# Matching a nanobody to the helical face of a DUF732 protein

The site posed a problem of mixed chemistry: a largely helical surface on which small nonpolar side chains lay among polar groups and charges of both signs. A binder had to cover the former without depriving the latter of partners. The target was a DUF732 domain-containing protein from the Mycobacterium ulcerans group, and the binder was a nanobody. All structures and binding effects described here were computed, not measured.

Target sequence: MPTHDAFLVALGKAGITYPDAARAIAAAKWICQQVNNGTQTVDVVKQVQSSNSGLQEDGAAKFTAIAANAYCPAILSGHGANPPG

Starting nanobody: QVQLQESGGGLVQAGGSLRLSCAASGSTGIILLWGWYRQAPGKQRELVAAIFRGGSALYANSVKGRFTISRDNAANTVYLQMNSLKPEDTAVYYCNVLSLVEDGYPDFYWGQGTQVTVSS

The two are predicted to dock like this:
């Protein structure tokens, strides 16, 4: 399946709502850009939450994980920086 | 499907410690995010801590400095070390995972919960 469709289906399964698909995809790509620029994943989650007042912290964490799996799976392995520990 | 079993709950005096465990079994796939949630009577379920597959962790403000989330990849298990417990930590604690199981689509799975009771 195309990456965008799989991403949007995963958001639906998580109960995450979005104004439209293009904005959700843009937010996912923005997340990946922040991590590639050196922002820690937990700080990206906080930024997602603060920019989307309808998301609770758990929703922002779920969104970030789903977005990373779709667009920058290296973020899930720590590839954007030396692996921890 | 992913099956989650929490353990380690119980009764403890204020100031004490407990370590919760959540073991994942079944067709677990790739777990992207582990979460610990809690729900006290009459309150909404709230996120306590979460840890990404890559190791980044986040915490609710009410537990920062007291609770630590960690995972053991080989055992497919997540832990919550709870120190300096307070009566307000009394709740049922639930494990949650986001996993890639069916056809590569992520989905969420919940445990049945373990009771933590902190007496004064």

Numbering runs sequentially along each chain, without an antibody scheme. Every substitution was in the nanobody, and each mutant was compared with the working design, the best obtained up to that point.

## L32S/L58V

Leu32 in CDR1 lay against target Asn69 and Leu76, and Leu58 in CDR2 against target Val45 and Glu57. The predicted effect of L32S/L58V on binding was negative. No reliable complex emerged, perhaps because both shorter side chains offered less nonpolar surface.

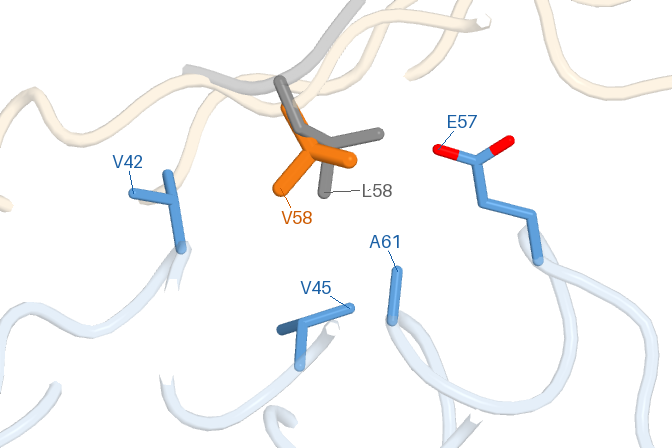
L58V beside target Val42, Val45, Glu57 and Ala61, with the old side chain gray, the new one orange and target residues blue. These views use one predicted model apiece and draw its polar contacts as dashes; the description keeps to bonds found in a majority of the models.

## L33T/D107Y

Leu33 covered target Ala61, Lys62 and Ala65, while Asp107 in CDR3 formed a salt bridge with target Lys13. All told, this mutant was predicted to bind far more weakly. Its placement was uncertain, and losing either hydrophobic cover or the charge pair could have been responsible.

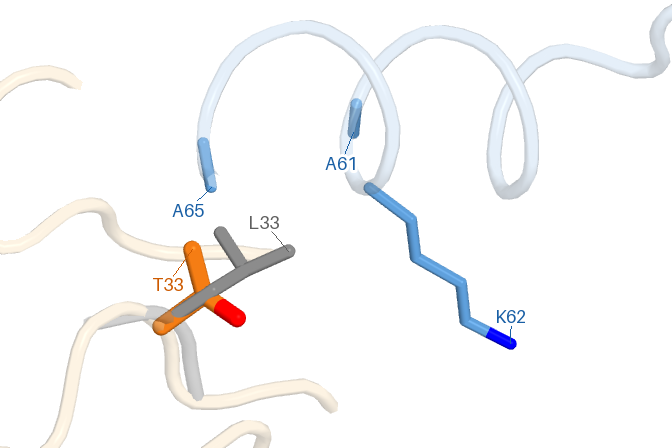
L33T, overlaid on the earlier pose, near target Ala61, Lys62 and Ala65.

## G54N/L100V

Gly54 in CDR2 made a backbone-to-backbone hydrogen bond with target Leu76, and Leu100 in CDR3 rested on target Asn69. For this mutant, the computed strength of binding grew, and it became the working design. Asn54 hydrogen-bonded to target Thr41 and the Ile75 backbone and leaned on Leu76, while nanobody Ser56 reached target Thr41. Val100 only grazed Asn69, so the new amide was the likelier, though unproven, contributor.

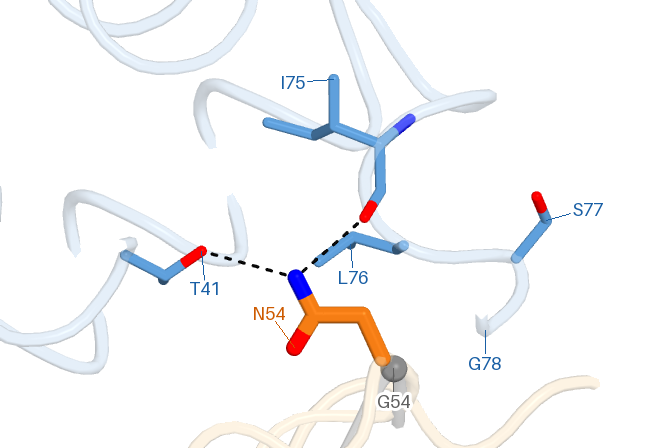
G54N among target Thr41, Ile75 and Leu76.

## L32F/F52W

Leu32 still met target Asn69 and Leu76, and Phe52 in CDR2 sat among target Thr41, Val45, Ala61, Thr64 and Ala65. The modelled effect of L32F/F52W was strongly negative. No dependable binding geometry was found, suggesting that one or both larger side chains crowded the interface.

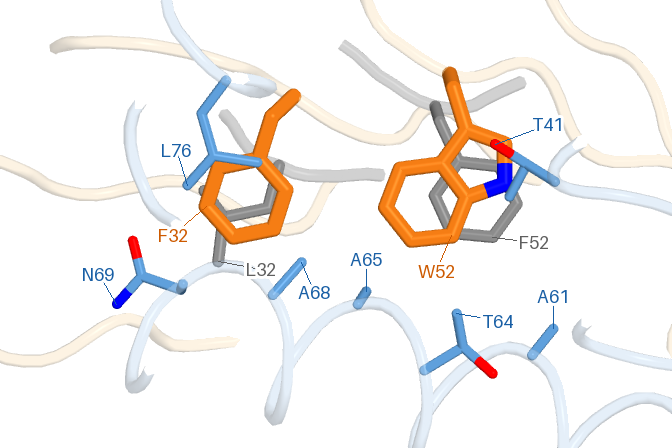
F52W and L32F near target Thr41, Ala61, Thr64, Ala65, Asn69 and Leu76.

## G29F/R53S/Y105E

Gly29 in CDR1 had no lasting contact, Arg53 in CDR2 lay on target Leu76, and Tyr105 in CDR3 covered target Ala6 and Val9. Overall, the mutant was expected to bind much more weakly. Without a trustworthy pose, the loss could not be traced to any one substitution.

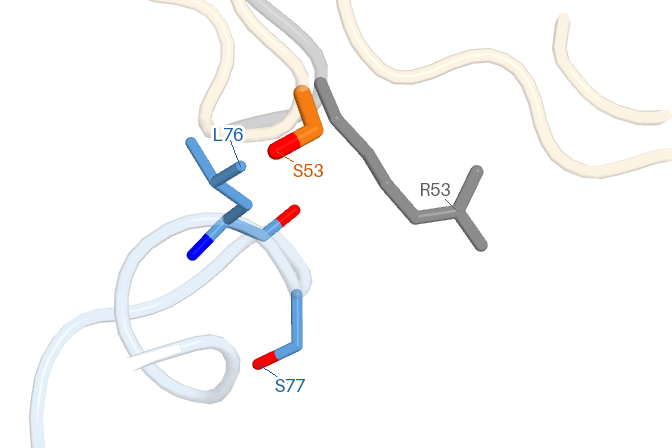
R53S, overlaid on the earlier pose, beside target Leu76 and Ser77.

## L32F/F52I/P106T

This mutant again altered Leu32 and Phe52, which met the target around Asn69 and Ala61 respectively, along with Pro106, which touched target Ala10. Its predicted binding strength shrank sharply. The complex was poorly defined. Isoleucine may have underfilled the space at 52, but L32F was shared with the earlier tryptophan mutant and could have explained both results.

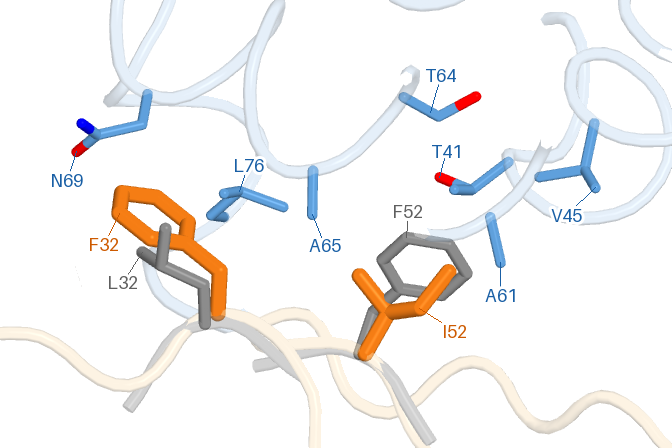
F52I and L32F, overlaid on the earlier pose, near target Val45, Ala61, Ala65, Asn69 and Leu76.

## R53S/E102R/Y105E

Arg53 rested on target Leu76 and Tyr105 on target Ala6 and Val9, whereas Glu102 in CDR3 had no regular partner. The computed effect on binding was strongly negative. No convincing pose appeared, so R53S/Y105E had now fared poorly with different companions on this working design.

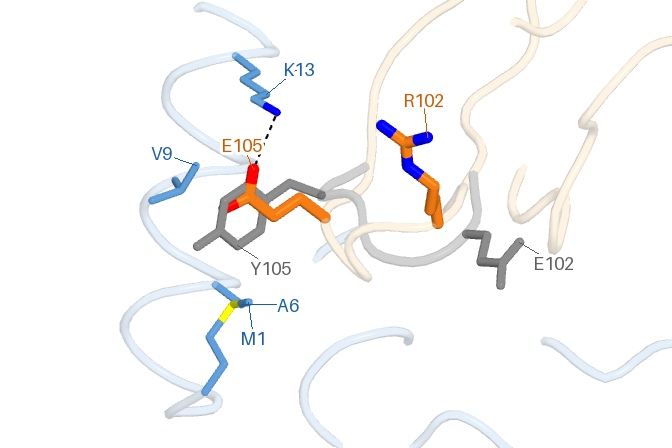
Y105E and E102R, with target Met1, Ala6, Val9 and Lys13.

## L33T/R53E/V100M

Leu33 covered target Ala61, Lys62 and Ala65, Arg53 met target Leu76, and Val100 brushed target Asn69. Taken together, the substitutions were predicted to weaken binding. The nanobody adopted a different pose, with Glu53 paired to target Arg23, Met100 on target Ala22 and Thr33 skimming target Trp30. These contacts apparently did not repay the loss of the original arrangement.

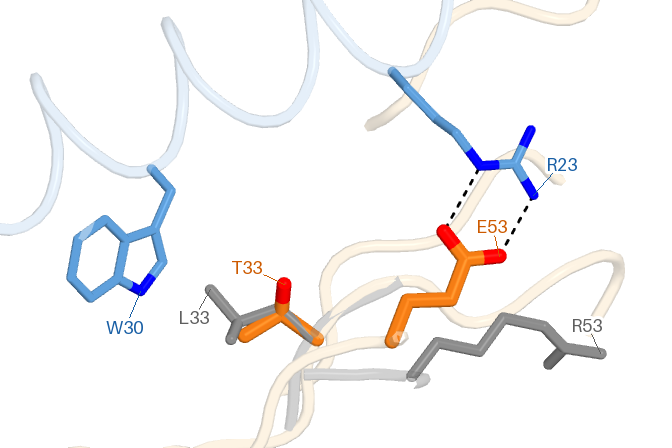
L33T and R53E near target Arg23 and Trp30, with the old binder overlaid on the new pose.

## L32A/D107V/F108Y

Leu32 touched target Asn69 and Leu76, Asp107 paired with target Lys13, and Phe108 in CDR3 lay across target Lys13, Ala14 and Lys62. For this mutant, expected binding strength fell steeply. No reliable pose remained, plausibly because nonpolar contact and a salt bridge were removed together.

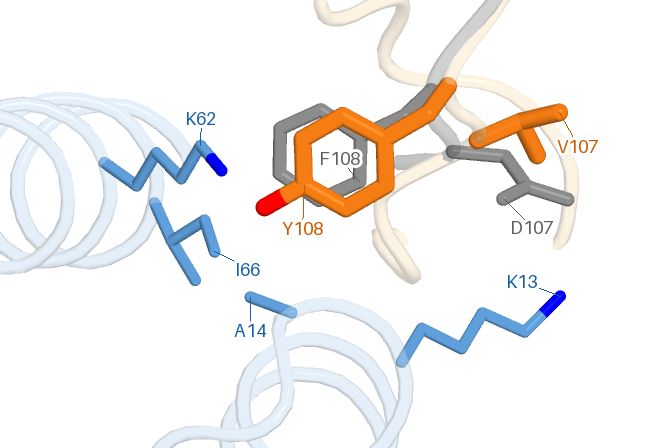
F108Y and D107V, overlaid on the earlier pose, near target Lys13, Ala14, Lys62 and Ile66.

## R53Y/L98Q

Arg53 lay on target Leu76, and Leu98 in CDR3 lightly touched target Lys62, Ala65 and Ile66. The predicted effect of R53Y/L98Q was strongly negative. Gln98 kept those light contacts, Tyr53 settled on target Ile75 and Leu76, and Leu58 reached target Val42. However, Asn54 lost its Ile75 hydrogen bond and Leu76 packing, and Ser56 left target Thr41, suggesting that the ring disturbed its CDR2 neighbours.

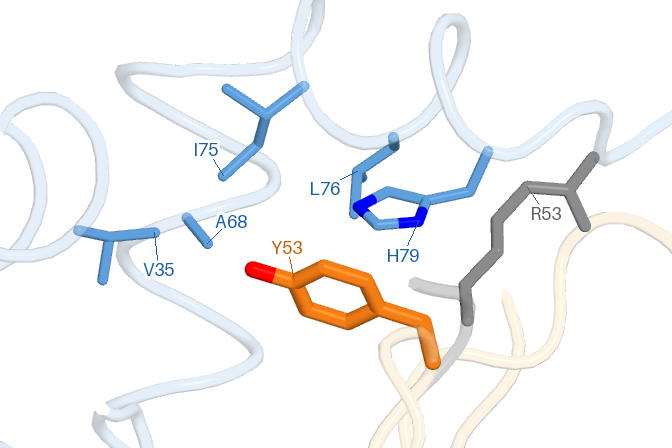
R53Y near target Ile75, Leu76 and His79.

## S99V/F108D

Ser99 in CDR3 had no consistent contact, while Phe108 spanned target Lys13, Ala14 and Lys62. All told, this mutant was predicted to bind more strongly, and it became the working design. Val99 remained unengaged, but Asp108 formed a salt bridge with target Lys62. Nanobody Asn96 hydrogen-bonded to the same lysine, framework Tyr37 hydrogen-bonded to target Asp58, and Leu32 reached target Ala65. A carboxylate probably suited this lysine-flanked spot better than a ring, although an indirect contribution from Val99 was possible.

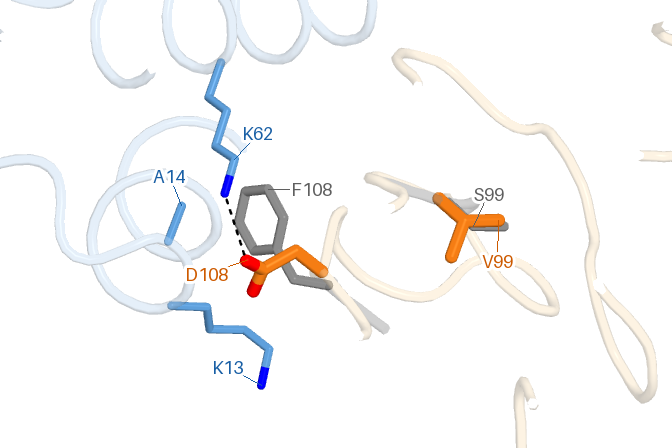
F108D and S99V, with target Lys13, Ala14 and Lys62.

## R53Y/Y59H/D107W

Arg53 touched target Leu76, Tyr59 in CDR2 grazed target Glu57, and Asp107 paired with target Lys13. For this mutant, modelled binding strength dropped greatly. Tyr53 lay on target Ser77 and Gly78, and His59 still grazed Glu57. Trp107 touched Lys13 but could not balance its charge, and Asn96 lost its bond to target Lys62. Poorer pairing of both lysines was a plausible cause.

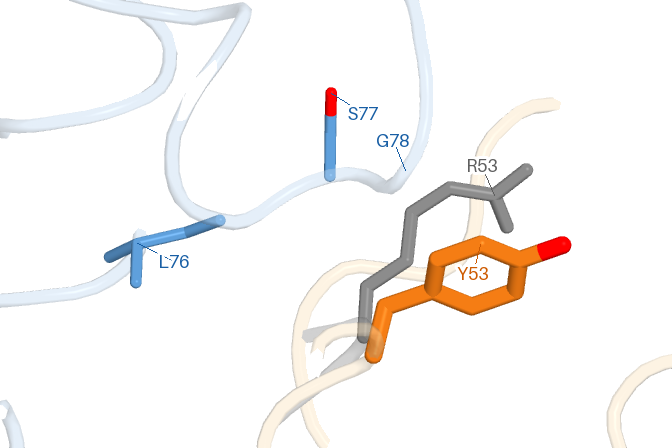
R53Y beside target Leu76, Ser77 and Gly78.

## I30R/R53S/Y105E

Ile30 in CDR1 had no stable contact, Arg53 rested on target Leu76, and Tyr105 touched target Met1, Ala6, Val9 and Lys13. The computed effect on binding was positive, and this mutant became the working design. Arg30 hydrogen-bonded to target Asn69, and Ser53 to the backbone of target Leu76. Glu105 lay along target Ala6, Val9 and Ala10 and took over the Lys13 salt bridge from Asp107, while Tyr37 lost its bond to target Asp58.

R53S/Y105E had twice accompanied large predicted losses, so its value apparently depended on context. Arg30, the intervening S99V/F108D or the absence of the earlier companions could have made the difference.

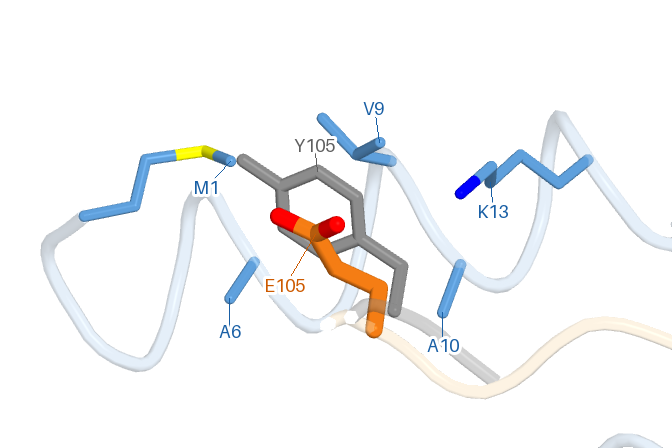
Y105E with target Met1, Ala6, Val9, Ala10 and Lys13.

## T28I/E102R

Neither Thr28 in CDR1 nor Glu102 in CDR3 held a steady contact. Overall, the mutant was expected to bind about as well as the working design, which was retained. The new side chains also stayed clear of the target, probably explaining why even a charge reversal was tolerated here.

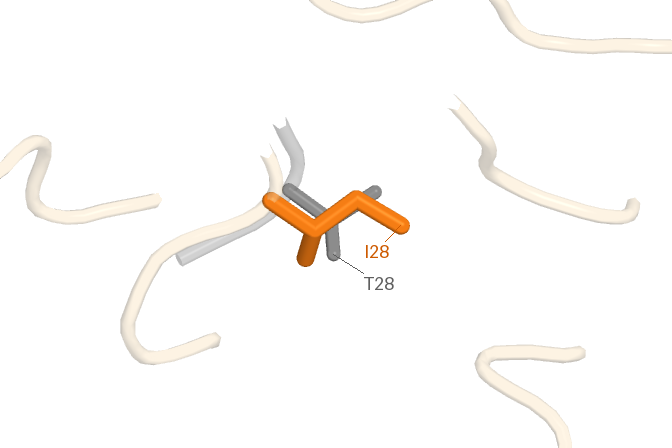
T28I, with no target residue close enough to be drawn.

## T28I/V101L/P106V

Thr28 and CDR3 Val101 lacked regular partners, whereas Pro106 touched target Ala10 and Ile66. Predicted binding strength persisted at about the same level, and the mutant was not adopted. Ile28 and Leu101 stayed unengaged, and Val106 kept only Ala10. Leu32 left target Leu76 and Glu105 left target Ala6 and Val9, but Tyr37 regained its bond to target Asp58 and Leu98 met target Lys62. The changes seemed to cancel.

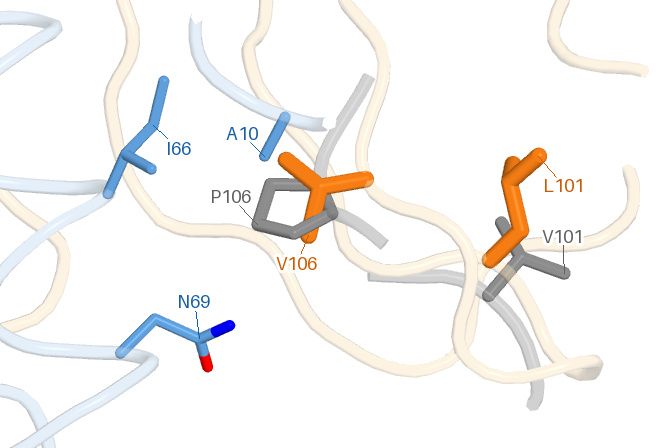
P106V and V101L, with target Ala10, Ile66 and Asn69.

## R30L/N54G/L98F

Arg30 hydrogen-bonded to target Asn69, Asn54 to target Thr41 and the Ile75 and Leu76 backbone, and Leu98 touched target Ile66. The modelled effect on binding was strongly negative. Leu30 only brushed Asn69, and Gly54 kept just the Leu76 backbone bond. Phe98 spread over target Ala14, Lys62, Ala65 and Ile66, and Tyr37 bonded to target Asp58, but Asn96 lost target Lys62 and Glu105 left target Ala6 and Val9. The wider packing apparently could not replace the lost hydrogen bonds.

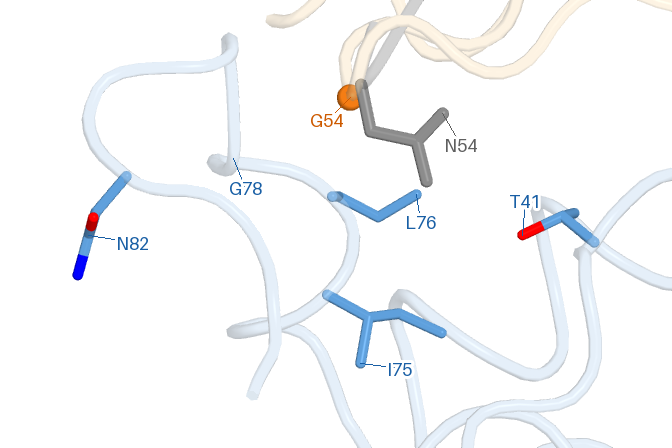
N54G near target Thr41, Ile75 and Leu76.

## What the target asked of a binder

The best design combined G54N/L100V, S99V/F108D and I30R/R53S/Y105E. It had a confidently modelled interface and was predicted to bind far better than the starting nanobody.

Final nanobody: QVQLQESGGGLVQAGGSLRLSCAASGSTGRILLWGWYRQAPGKQRELVAAIFSNGSALYANSVKGRFTISRDNAANTVYLQMNSLKPEDTAVYYCNVLVVVEDGEPDDYWGQGTQVTVSS

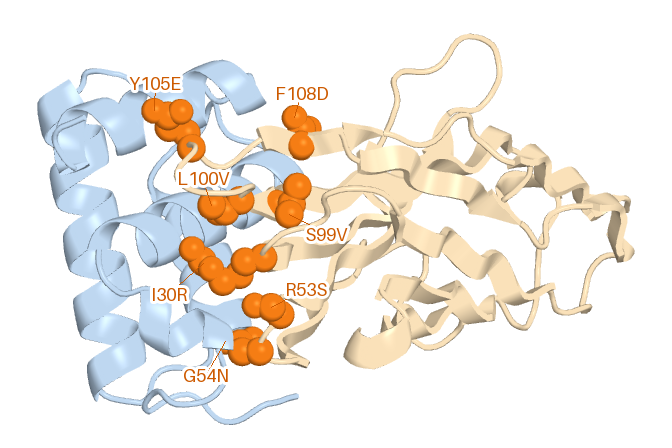
The whole final complex, with the target pale blue, the nanobody pale orange and side chains that differ from the start as orange spheres.

The predictions favored a nonpolar centre, with nanobody Leu32, Leu33, Phe52 and Leu58 covering the target around Val45, Ala61, Ala65 and Leu76, and Leu98 and Pro106 meeting target Ile66. Around it they favored hydrogen bonding: Arg30 to target Asn69, a small Ser53 to the target Leu76 backbone, and Asn54 to target Thr41 and the Ile75 backbone. They also favored a carboxylate for each of target Lys13 and Lys62, finally supplied by Glu105 and Asp108.

Choices to avoid, according to the predictions, were resizing the central hydrophobic residues, placing tyrosine at 53, and removing Asp107 while it was the acidic partner of target Lys13. Nanobody positions 28, 101 and 102 appeared tolerant in the final background. Because substitutions always came in groups, these preferences remained inferences about combinations.